Fitting a minibinder to a SpoU-type methyltransferase

A surface that mixes an exposed strand edge, patches of hydrocarbon and long charged side chains poses an awkward chemical problem: a binder must replace the water around the polar groups it covers while still fitting the greasy parts. The target here was such a surface, on a SpoU-type tRNA/rRNA methyltransferase domain-containing protein from Candidatus Daviesbacteria. All structures and binding outcomes below were predicted by computer, and none was measured.

Target sequence: MKNYAGLTREERIQKAMSLRKDDFCLVLENLAEESNIAAILRTAEAFGVGKVCIIHPLGSKPHINRGAAKGAVQWLNIEFFTSVSLCFHELRTANFELIGALVDPQAKVLWQEDFSGKVAIVVGNEAQGMSEEAQKLVDKNIYLPMLGLTESLNVSVAAAIFLYEVIRQKER

Starting sequence of the 63-residue binder: MPSVLVQYGDGGTYRINLNAAYEAALEESEDEPDFDEDSDEFMDRVFDVFDEAWDEMVELAAQ

The binder's second strand paired with the target's backbone from Ile78 to Thr82. Its first helix lay against target Val73 and Gln74, and its second ran past target Lys61, Arg66 and Lys70. Each variant was made from, and compared with, the best design so far, called the parent sequence. All substitutions are in the binder.

Leu26Tyr with Met43Phe was predicted to improve binding. In the first helix, Leu26 had no stable partner, whereas tyrosine rested against target Arg9. In the second, Phe43 kept methionine's contacts with target Lys70 and Val73 and added Arg66. Aromatic faces pair well with arginine, so either ring could have helped. This variant became the parent sequence.

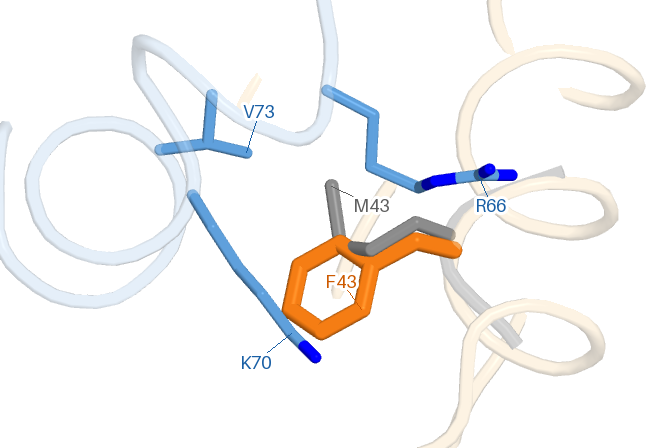
Met43Phe beside target Arg66, Lys70 and Val73, with the old side chain gray, the new one orange and target residues blue. Dashes in these pictures mark polar contacts in a single prediction; the text goes by what most predictions agree on, which may be fewer bonds.

Tyr14Thr with Arg15Glu, both in the pairing strand, ranked worse and was dropped. Thr14 leaned on target Leu86, which tyrosine had only grazed. Arg15 had formed salt bridges with target Glu79 and Glu90, and glutamate put a negative charge beside both. Repulsion was the likeliest cause, although the threonine may have contributed.

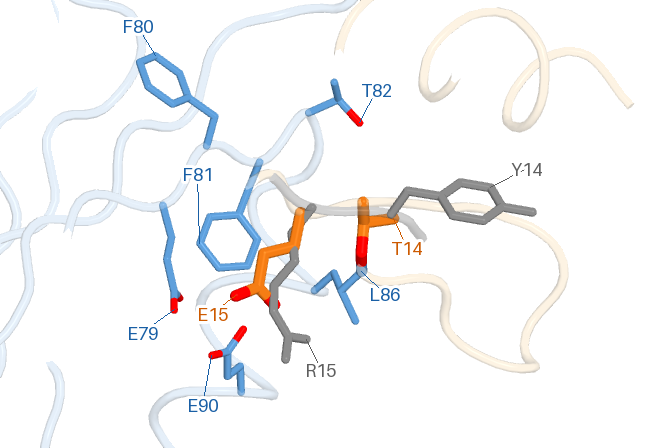
Arg15Glu and Tyr14Thr near target Glu79, Phe81, Leu86 and Glu90.

Tyr14Arg, Asp44Tyr and Phe47Glu together left predicted affinity about the same, so the parent sequence stayed. Arg14 remained marginal. In the second helix, Tyr44 gave up the salt bridge to target Arg66, and Glu47 traded contact with target Ile64 and Arg66 for a hydrogen bond to His63. Either the lost contacts mattered little or the changes offset one another.

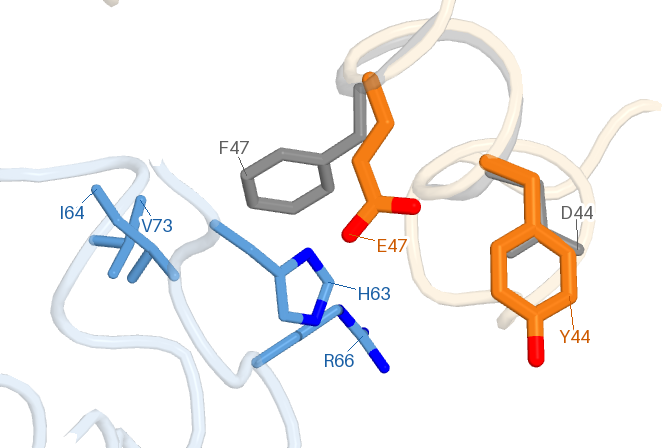
Phe47Glu and Asp44Tyr with target His63, Ile64 and Arg66.

With Tyr26Phe and Asp44Glu, the ranking was essentially unchanged, and neither was kept. Phe26 still lay against target Arg9, and Glu44 still paired with target Arg66, which also gained a salt bridge from binder Asp51. The tyrosine hydroxyl therefore seemed dispensable.

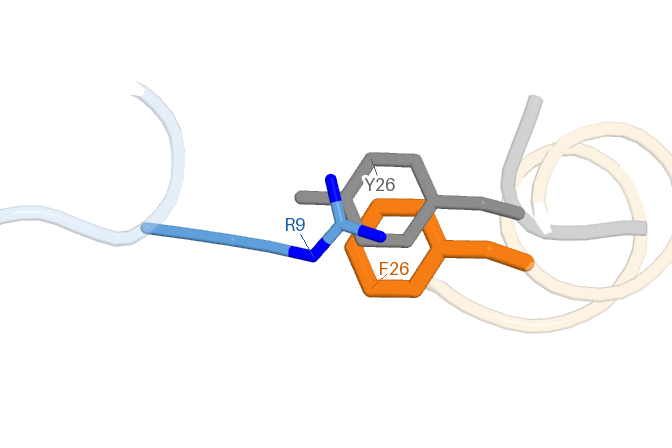
Tyr26Phe next to target Arg9.

Gly9Tyr, Ser39Trp and Asp51Trp ranked far worse and were discarded. Gly9, in the first strand, and Ser39, in a loop, had only brushed target Glu90 and Lys70 respectively, while second-helix Asp51 had rested on target Lys61. The variant could not be placed reliably on the target, so crowding by three large rings was only a guess.

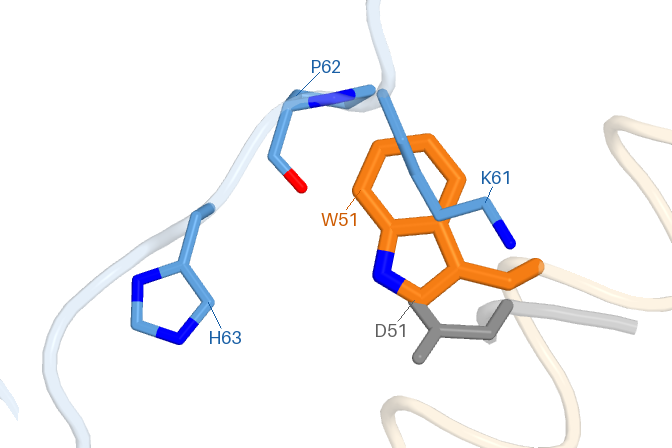
Asp51Trp, laid onto the earlier design's pose, near target Lys61, Pro62 and His63.

Asn17Thr with Tyr26Asp weakened the modelled interaction, leaving the parent sequence in place. Thr17, in the pairing strand, lost asparagine's hydrogen bond to target Asn77. Asp26 scarcely reached target Arg9, and binder Glu23 lost its salt bridge to that residue. An opposite charge on a short side chain was perhaps a poor replacement for a ring.

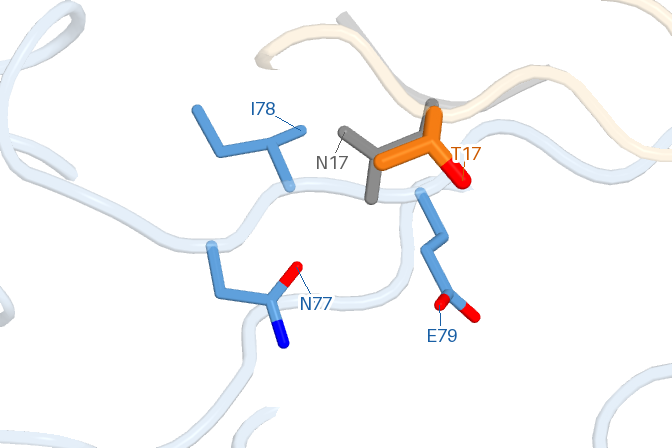
Asn17Thr opposite target Asn77, Ile78 and Glu79.

Asn19Asp with Phe50Ser was predicted to bind worse and was set aside. Asp19, in the first helix, turned glancing contacts into a salt bridge with target Arg20. In the second helix, however, Phe50 had covered target Pro62 and Phe80, and serine hardly reached Phe80. Losing that nonpolar cover plausibly outweighed the new ion pair.

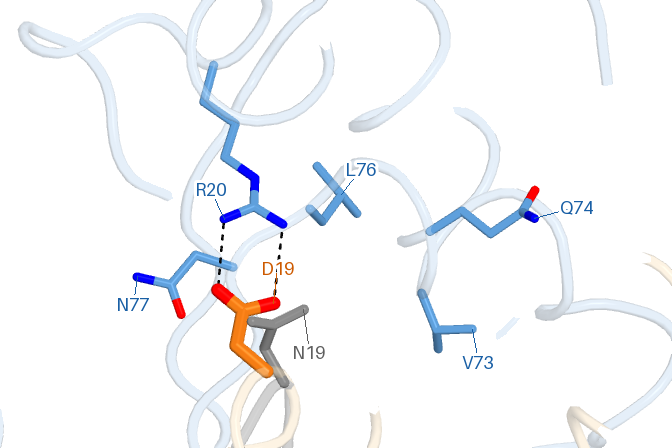
Asn19Asp near target Arg20, Val73, Gln74 and Leu76.

For Tyr14Phe with Arg15Lys, predicted affinity increased, and both were carried forward. Phe14 settled against target Leu58 and Thr82, with backbone hydrogen bonds to Thr82, where the tyrosine side chain had sat loosely. Lys15 preserved both salt bridges and the contact with target Phe81. The contacts pointed toward the better-seated ring, though the two effects were not separated.

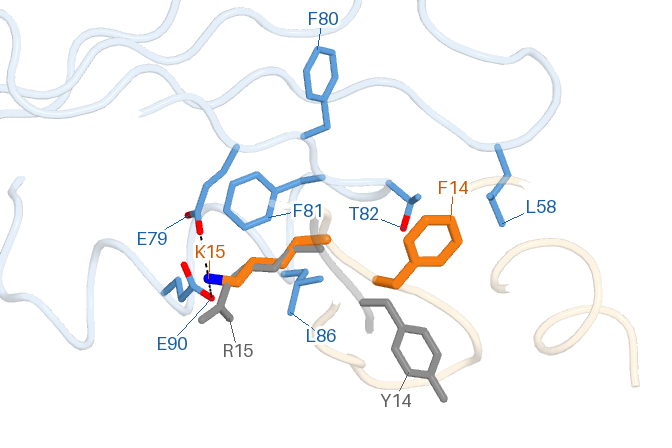
Arg15Lys and Tyr14Phe among target Leu58, Glu79, Phe81, Thr82 and Glu90.

Asn17Arg, Phe50Arg and Val58Glu strengthened the modelled interaction and gave the next parent sequence. Arg17 gave up hydrogen bonds to target Asn77 and Glu79 but stayed against the acidic Glu79. Arg50 lay along target Lys61 and Phe80 and hydrogen-bonded to the Pro62 backbone; unlike serine, arginine is long enough to offer both a nonpolar stem and a polar tip. Late in the second helix, Glu58 reached the backbone of target Gly59, where valine had merely skimmed Leu58. Binder Asp51 also formed a salt bridge with target Lys61.

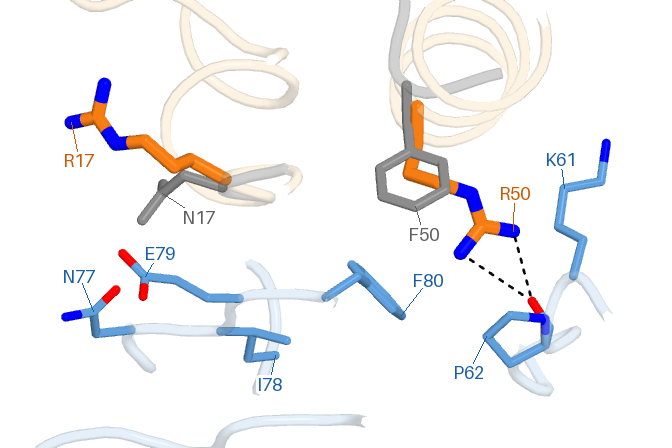
Phe50Arg and Asn17Arg with target Lys61, Pro62, Asn77, Glu79 and Phe80.

Tyr8His with Met57Ala ranked better and was adopted. First-strand Tyr8 had touched target Leu86 and hydrogen-bonded to Glu90, while second-helix Met57 had met target Leu58 and Thr82. Neither replacement made a lasting contact, so the contacts did not explain the gain.

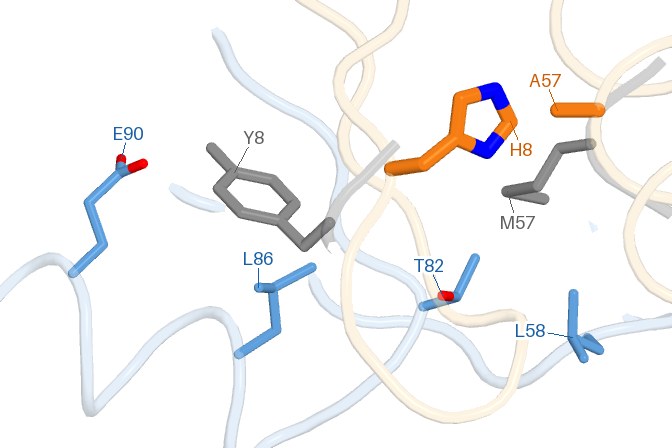
Tyr8His and Met57Ala near target Leu58, Thr82, Leu86 and Glu90.

Predicted affinity decreased sharply with Arg17Phe and Asp51His, which were rejected. Both rings still touched their target partners, Glu79 and Lys61 respectively, but the Lys61 salt bridge vanished and binder Arg50 lost contact with that lysine. Each substitution removed a charge complementary to its neighbor, a plausible cost at either site.

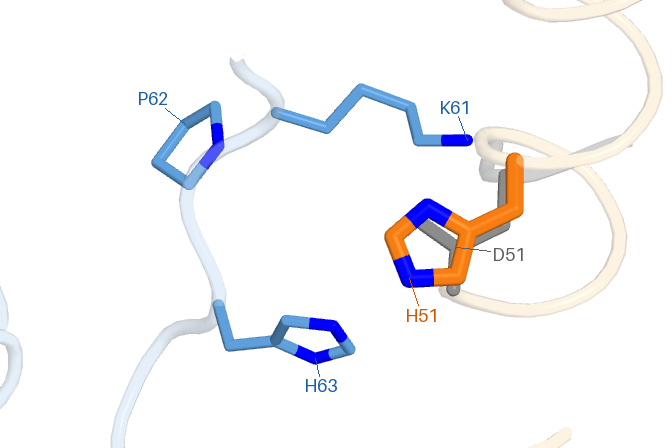
Asp51His beside target Lys61, Pro62 and His63.

Tyr26Val with Glu58Arg was predicted to impair binding, and the parent sequence was retained. Valine no longer reached target Arg9. Arg58 still touched target Leu58 but lost the hydrogen bond to the Gly59 backbone, and binder Arg50 left target Lys61. Losses at either position could have been responsible.

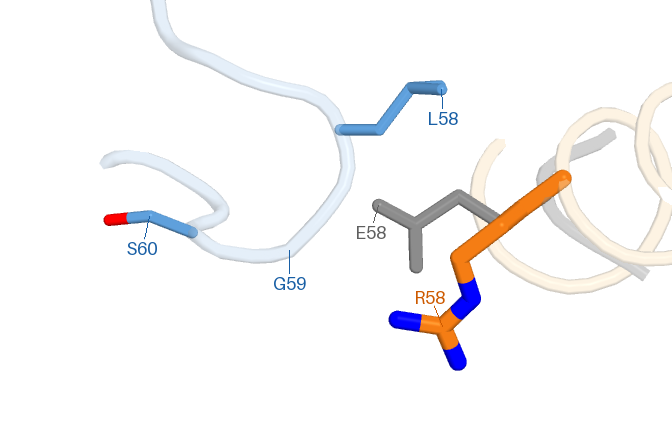
Glu58Arg by target Leu58, Gly59 and Ser60.

Gly9Ala, Arg17Trp and Phe43Tyr ranked worse and went no further. Ala9 gained contact with target Leu86, and Trp17 hydrogen-bonded to target Glu79, though without arginine's charge. Tyr43 kept target Arg66, Lys70 and Val73 but lost Ala69. The missing charge or a less snug ring may have outweighed the added contacts.

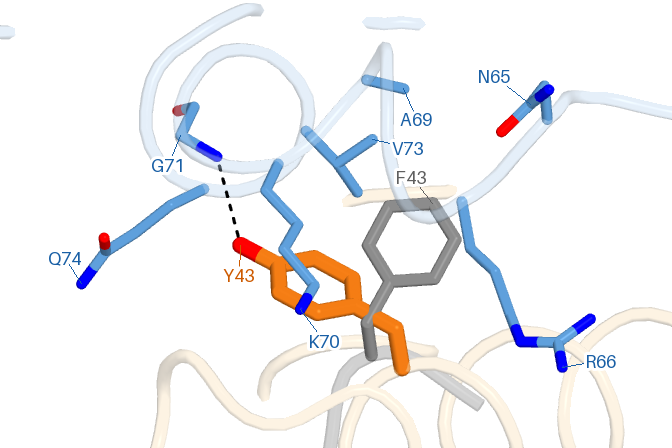
Phe43Tyr against target Arg66, Ala69, Lys70 and Val73.

The modelled interaction grew weaker with Glu23Asp and Phe47Tyr, so neither was kept. Asp23, in the first helix, maintained the salt bridge to target Arg9, although binder Glu37 lost its own. Tyr47 held target Ile64 but not Val73, and binder Phe43 lost target Ala69. The hydroxyl may have disturbed local packing, but polarity alone was a doubtful explanation, since glutamate at 47 had been tolerated in an earlier combination.

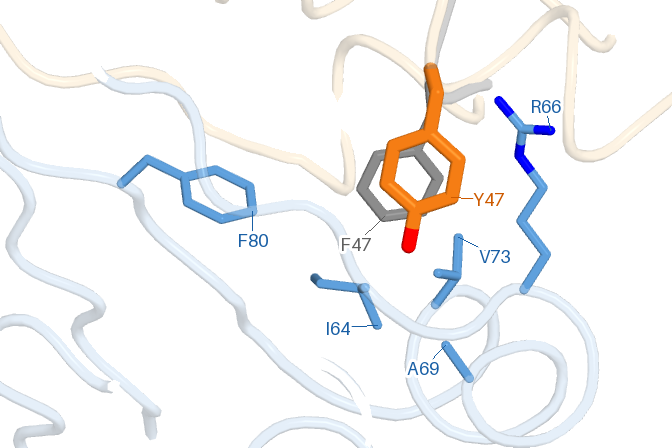
Phe47Tyr near target Ile64, Ala69 and Val73.

Phe14Tyr with Arg17His was predicted to bind much worse and was not retained. Tyr14 kept the backbone hydrogen bonds to target Thr82 but no longer nestled against Leu58 and Thr82, echoing its earlier loose fit. His17 still touched target Glu79, but histidine is mostly uncharged at neutral pH. Both may have contributed.

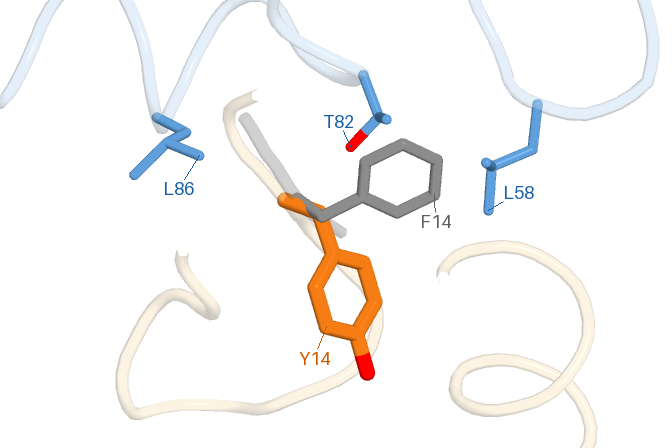
Phe14Tyr with target Leu58, Thr82 and Leu86.

Tyr22Trp with Trp54Asp lowered predicted affinity and was dropped. In the first helix, Trp22 kept target Gln74 but lost Val73. In the second, Trp54 had spanned target Lys61, Pro62, Phe80 and Thr82, whereas aspartate reached only Lys61 and Gly59, hydrogen-bonding to the latter's backbone. Binder Phe14, Arg17 and Tyr26 also lost contacts. That small polar group probably could not replace a broad ring.

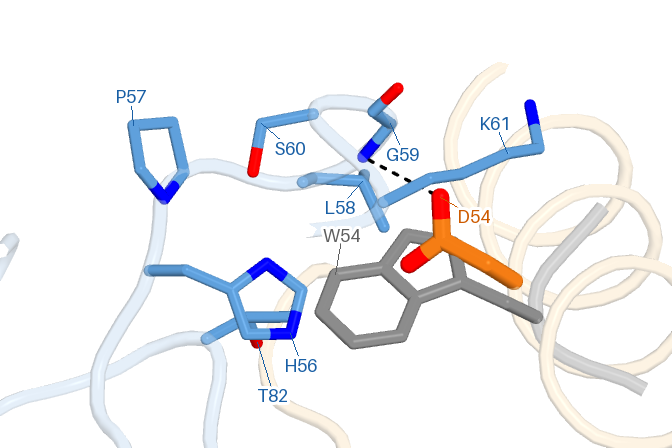
Trp54Asp near target Gly59, Lys61 and Thr82.

The best design overall carried Tyr8His, Tyr14Phe, Arg15Lys, Asn17Arg, Leu26Tyr, Met43Phe, Phe50Arg, Met57Ala and Val58Glu. It ranked far better than the start, with a confidently predicted interface.

Final sequence: MPSVLVQHGDGGTFKIRLNAAYEAAYEESEDEPDFDEDSDEFFDRVFDVRDEAWDEAEELAAQ

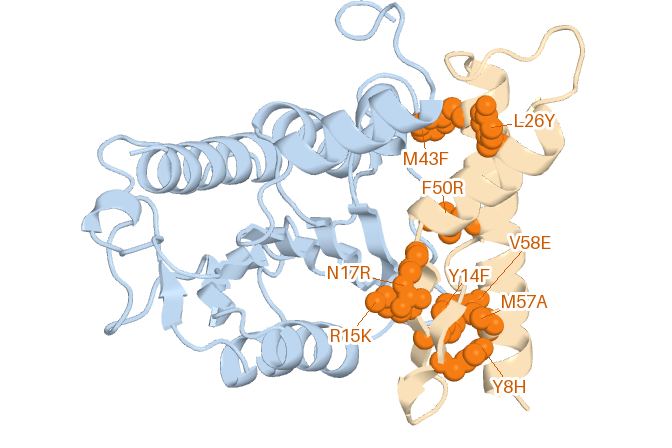
The final complex, with the target pale blue, the binder pale orange and side chains that differ from the start as orange spheres.

Because substitutions always came in groups, preferences at single positions remained inferences. The predictions favored a strand whose backbone at binder positions 14, 16 and 18 paired with target Thr82, Phe80 and Ile78. Along it, they favored phenylalanine at 14 against target Leu58, and positive side chains at 15, facing target Glu79 and Glu90, and at 17, facing Glu79.

On the helices, they favored a ring at binder position 26 for target Arg9, and Phe43 and Phe47, alongside the original Leu18 and Tyr22, around target Val73. Toward the target's Leu58 to Pro62 loop, they favored long Arg50 and broad Trp54, both also covering target Phe80, with acids at 51 and 58. Binder position 44 appeared tolerant, and contacts from 8 and 57 seemed unnecessary. The predictions argued against an acid at 15, rings at 17 or 51, small side chains at 26, 50 or 54, and tyrosine in place of phenylalanine at 14, 43 or 47.